# Side-chain swaps in a nanobody against a DUF3592 protein

The target was a DUF3592 domain-containing protein from Coprobacillaceae, possibly a single domain of the full protein. Its binding site lay mostly on β-strands, with smaller contributions from loops.

Target sequence: MTETTGSIINIVNTGQVITLTVKYIVDHHVYSFKEEAVLKPARQLLLFKSKRKVPVLGTLRVGQEVTVYYDEKHPSTAYLKDNAR

Starting nanobody: EVQLVESGGGVVQPGGSLRLSCAASGFDFDLTFMSWVRQAPGKGPEWVSYIMVSGSLKRYADSVKGRFTISRDNSKNTLYLQMNSLRPEDTALYYCAKPPSVDDDSGSHLSSQGTLVTVSS

The predicted pose of the binder on its target:
Amino acid sequence: MTETTGSIINIVNTGQVITLTVKYIVDHHVYSFKEEAVLKPARQLLLFKSKRKVPVLGTLRVGQEVTVYYDEKHPSTAYLKDNAR
Amino acid sequence: EVQLVESGGGVVQPGGSLRLSCAASGFDFDLTFMSWVRQAPGKGPEWVSYIMVSGSLKRYADSVKGRFTISRDNSKNTLYLQMNSLRPEDTALYYCAKPPSVDDDSGSHLSSQGTLVTVSS
Repeated sequence: MTETTGSIINIVNTGQVITLTVKYIVDHHVYSFKEEAVLKPARQLLLFKSKRKVPVLGTLRVGQEVTVYYDEKHPSTAYLKDNAR
Repeated sequence: EVQLVESGGGVVQPGGSLRLSCAASGFDFDLTFMSWVRQAPGKGPEWVSYIMVSGSLKRYADSVKGRFTISRDNSKNTLYLQMNSLRPEDTALYYCAKPPSVDDDSGSHLSSQGTLVTVSS
């Protein structure tokens, strides 16, 4: 796997699932993939505990740059760095 | 409806500088990777540079590294190429483009008319 930088170009939040569309360039061609944002329990400073979950990657926004690992033999095969618990 | 209009070309002596502009419309410019491509007389197209959506990540062909700087202003839907230390081999028609995608749409994309850069003594 080879590392490059990609951009989040779309975020779809269904309430249960957050799906990211990521684009990146290999050999002058644009590739893309979709990946679910991995979630973790939110920390609360208040005494009432929340069961809310937040992305492991932090606050997500369109245009955000992310690290992408891709297969040099099949560059469309790719995934996000650090999108794991 | 996609439009890309280049400007800023001209005739300059070796060692000179020019700044190219590309005005974009008809698509979400701030969500689109952009590139500069050039075509010298009698040669095929040569990729020059690309820039990601935020403008913080840039890549250059080896032949122009250190001399050319790509930039973008998303608030103006405009792409730029600052060309310094120009050489006769930089003589070409320069145009901006959306990089081709391999996914599922038309891989290659629209090119514009371009702006001519001539570097000669």

All structures and all gains or losses in binding came from computation, and none was checked by experiment. Residues are numbered sequentially along each chain, not by an antibody scheme. Each mutant carried swaps in the nanobody and was compared with the reference, the best design up to that point, from which it was made.

## Serine 54 to glutamate and aspartate 103 to isoleucine

With serine 54 changed to glutamate and aspartate 103 to isoleucine, the mutant was expected to be a much weaker binder. Ser54 had hydrogen-bonded to target Glu65, and Asp103 to target Ser32. The mutant could not be placed reliably. Repulsion from Glu65 and loss of the Ser32 bonds were both plausible causes.

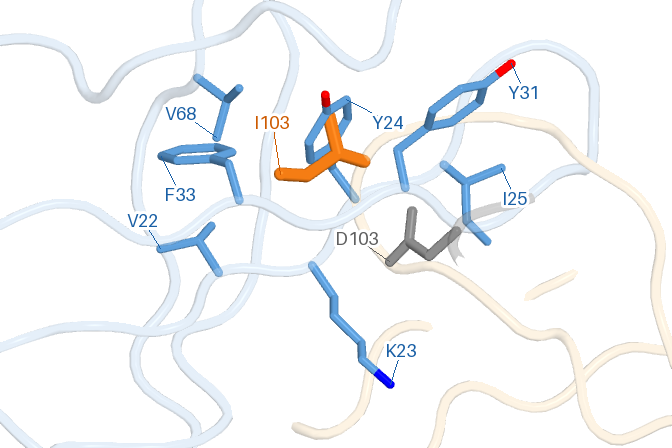
Aspartate 103 (gray) to isoleucine (orange), overlaid on the reference pose, with target residues including Tyr24, Ile25 and Tyr31 in blue. Here and below, any dashes link polar atoms that lie close in one sampled model; the text goes by what most predictions agree on, which may be fewer bonds.

## Phenylalanine 33 to tryptophan

Swapping phenylalanine 33 to tryptophan was predicted to weaken binding greatly. Phe33 had rested against target Ser7, Lys23, Tyr24, Ile25 and Val30. No dependable complex emerged with tryptophan, suggesting that its larger ring did not fit this closely surrounded spot.

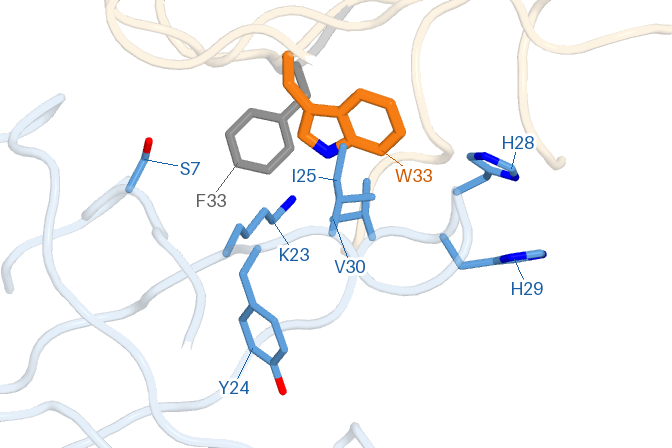
Phenylalanine 33 to tryptophan, overlaid on the reference pose near target Ser7, Lys23, Ile25 and Val30.

## Leucine 57 to tyrosine and valine 102 to proline

A much weaker binder was expected from leucine 57 to tyrosine combined with valine 102 to proline. Leu57 had touched target Thr5, while Val102 had contacted target His29 and Tyr31 and paired its backbone with that of Val30. The mutant's binding mode was uncertain. Proline lacks an amide hydrogen and could have disrupted the pairing, although this mutant alone could not separate the swaps.

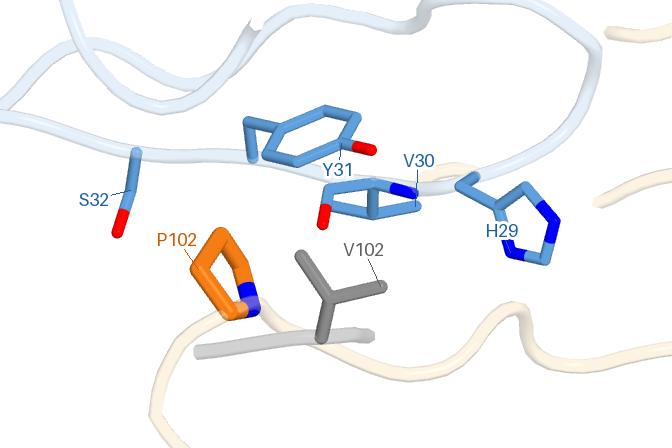
Valine 102 to proline beside target His29, Val30, Tyr31 and Ser32.

## Leucine 57 to tyrosine

Made alone, leucine 57 to tyrosine was expected to give a much stronger binder, and this mutant became the reference. Tyrosine lay against target Thr5 as leucine had, while hydrogen bonds from binder Ser56 to target Glu65 and binder Asp103 to the target Ser32 side chain disappeared. These contacts did not explain the gain, though a flat ring may have covered the strand better. The result also implicated proline in the preceding loss.

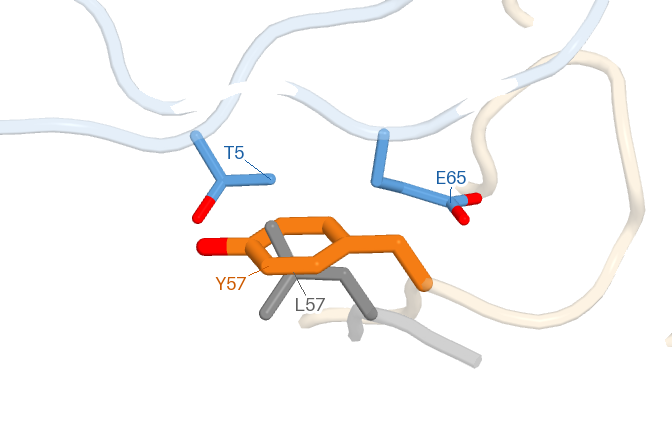
Leucine 57 to tyrosine near target Thr5 and Glu65.

## Phenylalanine 33 to methionine and tyrosine 57 to asparagine

Predicted binding fell sharply when phenylalanine 33 went to methionine and tyrosine 57 to asparagine. Phe33 had covered the target patch around Ile25 and Val30, and Tyr57 had covered target Thr5. The mutant had no trustworthy pose. Replacing either ring with a flexible or small polar side chain could have cost packing.

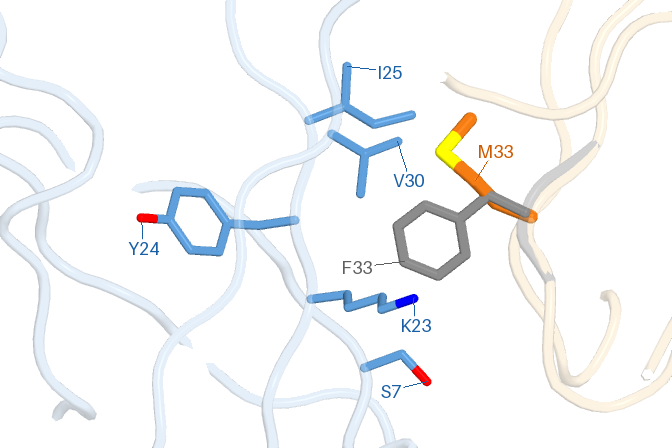
Phenylalanine 33 to methionine, superimposed on the reference pose with target Lys23, Tyr24, Ile25 and Val30.

## Methionine 52 to tryptophan and serine 101 to isoleucine

The mutant combining methionine 52 to tryptophan with serine 101 to isoleucine was expected to be a stronger binder, and both swaps were carried forward. Trp52 kept methionine's contacts with target Thr5 and Gly6, reached Ile25 and hydrogen-bonded to the Thr5 backbone. Ile101, like serine, only grazed the target.

Elsewhere, binder Tyr50 gained packing and a hydrogen bond with target His28, binder Val53 met target Ser7, and binder Val102 left target His29. The contacts pointed toward position 52, but neither swap was isolated.

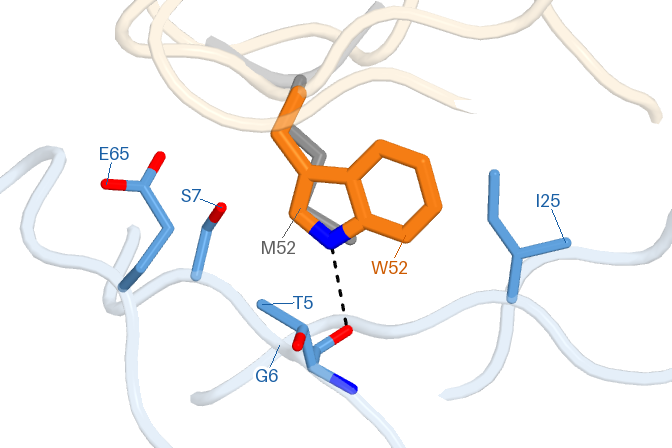
Methionine 52 to tryptophan with target Thr5, Gly6, Ser7 and Ile25.

## Serine 54 to aspartate

Serine 54 to aspartate was expected to produce a far weaker binder. Serine had hydrogen-bonded to target Glu65, and the mutant could not be positioned with confidence. As with the earlier glutamate, a negative charge beside Glu65 was a likely obstacle.

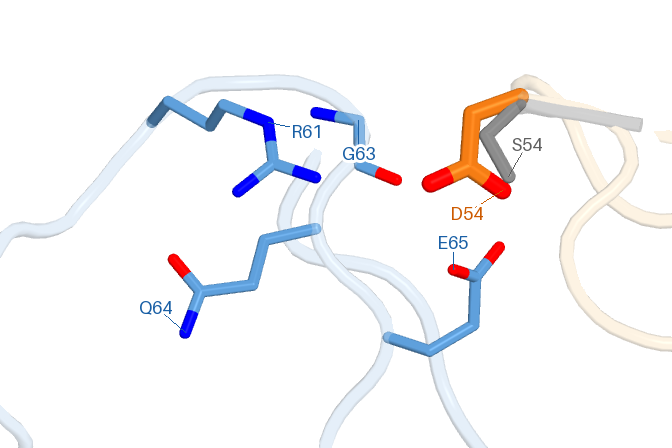
Serine 54 to aspartate, overlaid on the reference pose near target Arg61, Gly63, Gln64 and Glu65.

## Isoleucine 101 to tyrosine

Changing isoleucine 101 to tyrosine left predicted binding about the same, so isoleucine stayed. Where isoleucine had brushed target His29 and Val30, tyrosine settled against Lys23 and Val30, and binder Val102 regained target His29. Extra contact here apparently brought little net benefit.

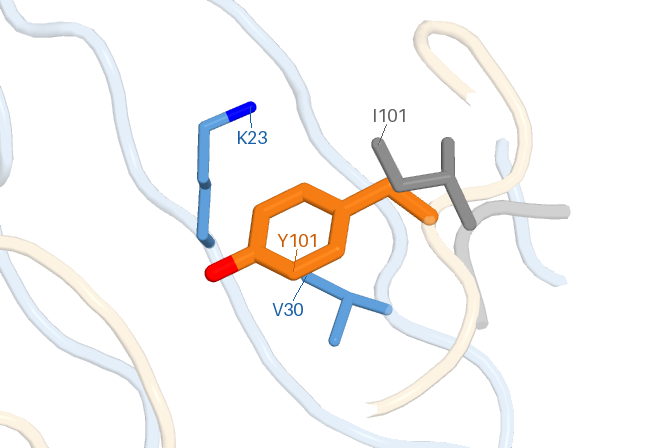
Isoleucine 101 to tyrosine beside target Lys23 and Val30.

## Tyrosine 57 to leucine alongside Trp52

Returning tyrosine 57 to leucine was expected to make a much weaker binder. In this reference the ring had contacted target Thr5 and Glu65, whereas leucine scarcely reached Thr5. Binder Phe33 lost target Ser7, binder Trp52 lost target Gly6, and binder Tyr50 lost its hydrogen bond to target His28. New contacts, including binder Leu31 with target Val62, evidently did not compensate.

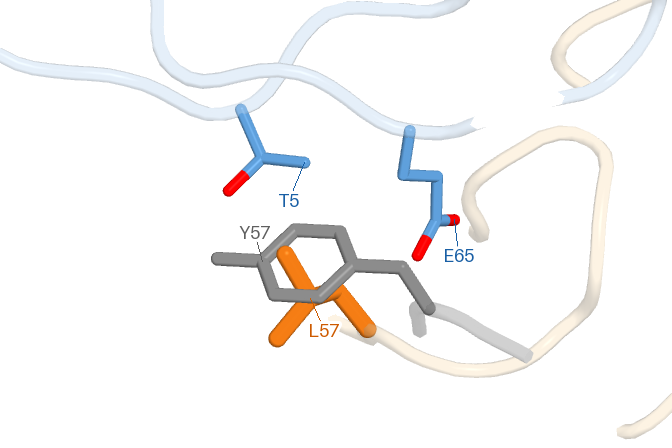
Tyrosine 57 to leucine near target Thr5 and Glu65.

## Tryptophan 52 to glycine

A large drop in predicted binding followed the swap of tryptophan 52 to glycine. Packing against target Thr5, Gly6 and Ile25 vanished along with the bond to the Thr5 backbone, leaving a marginal contact with Glu65. Binder Phe33 also parted from target Val30, and binder Tyr57 from target Glu65. Removing the side chain probably left a gap in the interface.

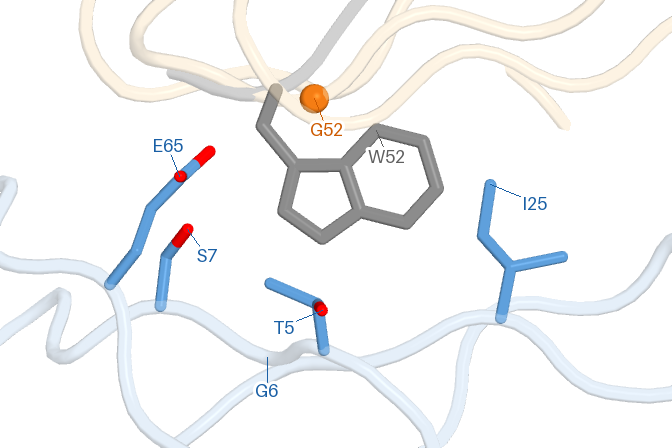
Tryptophan 52 to glycine with target Thr5, Gly6, Ile25 and Glu65.

## Proline 100 to lysine

The proline 100 to lysine mutant was expected to be a far weaker binder. Lysine preserved both the contact with target His29 and the backbone hydrogen bond with target Val30, so its own contacts did not explain the loss. Binder Phe33 lost target Val30, while binder Val102 gained target His29. Proline's rigidity may have helped hold the loop in its binding shape.

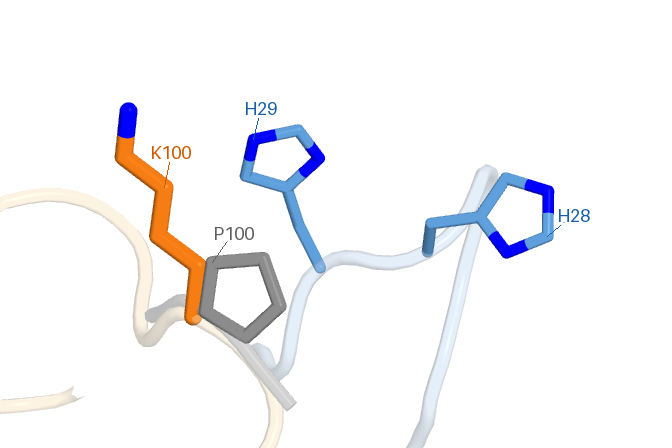
Proline 100 to lysine beside target His28 and His29.

## Tyrosine 50 to glutamine

With tyrosine 50 swapped to glutamine, binding was predicted to be much weaker. Glutamine still touched target Ile25 but made neither tyrosine's packing contact nor its hydrogen bond with target His28. The smaller, more flexible side chain probably filled this space less well.

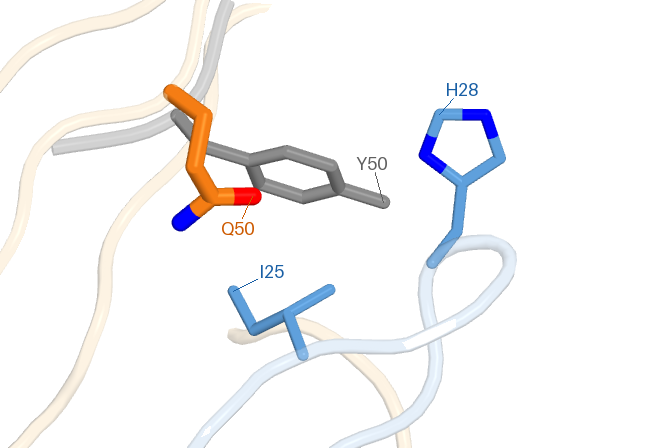
Tyrosine 50 to glutamine with target Ile25 and His28.

## Valine 102 to leucine

Valine 102 to leucine was expected to yield a much weaker binder. Valine had lain against target Tyr31 and shared a backbone hydrogen bond with target Val30, but no reliable arrangement was found for the mutant. Valine's β-branched shape favors an extended backbone and may have suited this pairing better than either leucine or proline.

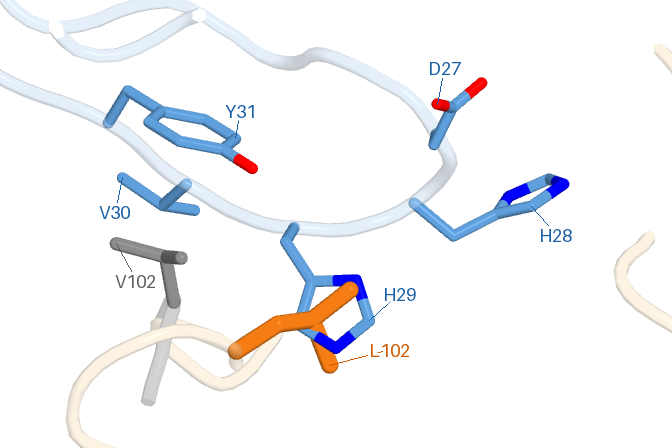
Valine 102 to leucine, superimposed on the reference pose near target His29, Val30 and Tyr31.

## Tyrosine 50 to phenylalanine and serine 54 to arginine

Together, tyrosine 50 to phenylalanine and serine 54 to arginine greatly weakened predicted binding. The swaps removed the hydroxyls that had bonded to target His28 and Glu65, respectively. Because the mutant's placement was uncertain and both changes came at once, neither could be assigned the loss.

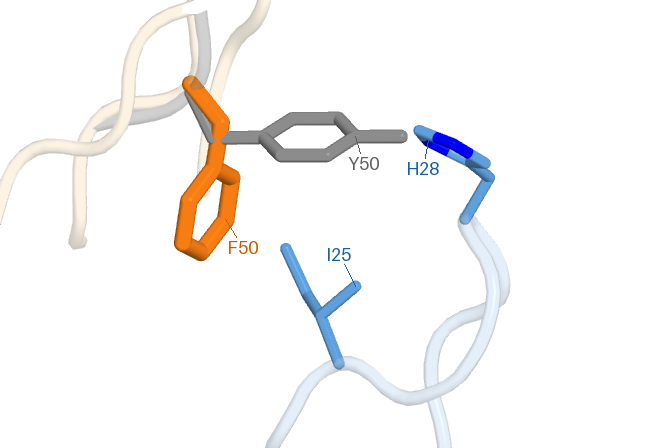
Tyrosine 50 to phenylalanine, overlaid on the reference pose beside target Ile25 and His28.

## Tyrosine 50 to tryptophan

A far weaker binder was expected when tyrosine 50 was changed to tryptophan. The new ring still contacted target Ile25 and His28, and binder Pro100 also reached His28, but tyrosine's hydrogen bond was gone. Aromatic packing alone seemed insufficient, and tyrosine's shape, its hydroxyl or both may have mattered.

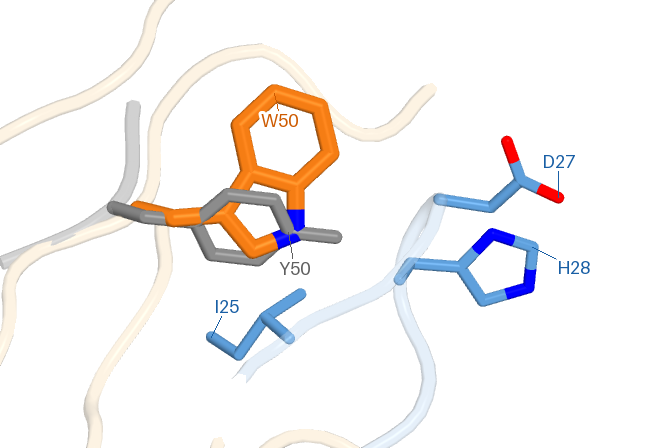
Tyrosine 50 to tryptophan with target Ile25, Asp27 and His28.

## Tryptophan 52 to leucine

The tryptophan 52 to leucine mutant was expected to be a stronger binder and became the reference. Leucine retained target Thr5 and Gly6 but gave up Ile25 and the bond to the Thr5 backbone. Binder Tyr57 gained a backbone hydrogen bond to target Glu65, while binder Val53 left target Ser7 and binder Tyr50 lost target His28 entirely.

A medium-sized hydrophobic side chain may have filled the space while letting its neighbors settle better. The result also argued against the His28 bond as the whole reason for preferring Tyr50.

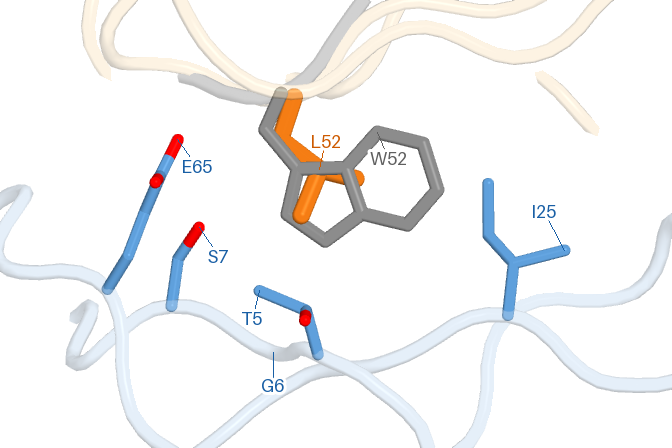
Tryptophan 52 to leucine near target Thr5, Gly6, Ile25 and Glu65.

## Serine 54 to arginine

On its own, serine 54 to arginine was expected to leave binding essentially unchanged, and serine was retained. Arginine exchanged the bond to target Glu65 for one to the Gly63 backbone and leaned on Gln64, while binder Ser56 picked up Glu65. This tolerance suggested that phenylalanine 50 had harmed the earlier double mutant, although the two backgrounds differed at position 52.

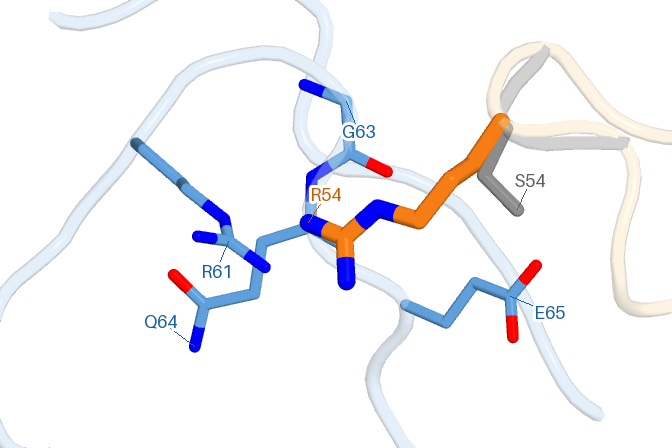
Serine 54 to arginine with target Arg61, Gly63, Gln64 and Glu65.

## Tyrosine 57 to leucine alongside Leu52

In the new reference, tyrosine 57 to leucine was again expected to give a much weaker binder. Leucine contacted target Thr5 but lacked the backbone hydrogen bond to target Glu65, which bonded to binder Ser56 instead. That Ser56 bond had accompanied Leu57 in the earlier designs too, and seemed a poor substitute for the tyrosine ring.

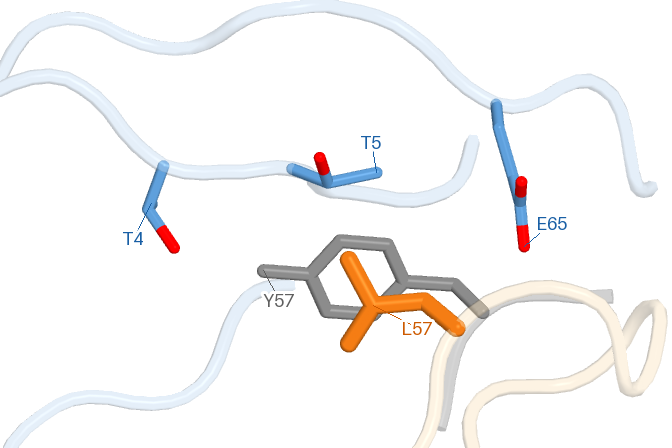
Tyrosine 57 to leucine beside target Thr4, Thr5 and Glu65.

## The final design and the target's preferences

The best design differed from the start by methionine 52 to leucine, leucine 57 to tyrosine and serine 101 to isoleucine, and was expected to be a much stronger binder.

Final nanobody: EVQLVESGGGVVQPGGSLRLSCAASGFDFDLTFMSWVRQAPGKGPEWVSYILVSGSYKRYADSVKGRFTISRDNSKNTLYLQMNSLRPEDTALYYCAKPPIVDDDSGSHLSSQGTLVTVSS

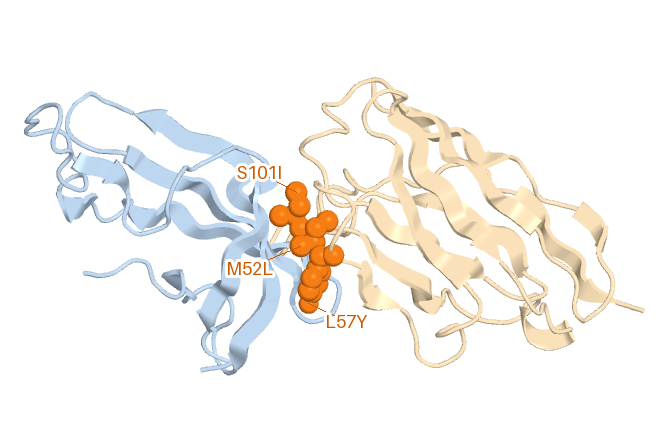
The final complex, with the target in pale blue, the nanobody in pale orange and the side chains that differ from the start as orange spheres.

The predictions favored closely fitted aromatic and hydrophobic side chains over the target's strands. Binder Phe33 occupied the target patch formed by Ser7, Lys23, Tyr24, Ile25 and Val30, with binder Tyr50 on target Ile25 and the untested binder Trp47 on target His28. Over target Thr5, tyrosine at binder position 57 was strongly preferred to leucine in every background compared. Position 52 appeared to need moderate hydrophobic bulk against target Thr5 and Gly6, since leucine outranked tryptophan and tryptophan far outranked glycine.

The predictions also favored keeping binder Pro100 and Val102, whose backbones paired with target Val30. Binder position 54 accepted serine or arginine, both hydrogen-bond donors, and position 101 accepted isoleucine or tyrosine, with no separate benefit established for either.

The changes disfavored in the binder were an acidic residue at 54 near target Glu65, a larger ring at 33, replacement of Tyr50 or Tyr57, removal of the side chain at 52, and the swaps tried at 100 and 102. Additional contacts alone did not ensure stronger predicted binding, which seemed to depend more on side-chain fit and loop shape.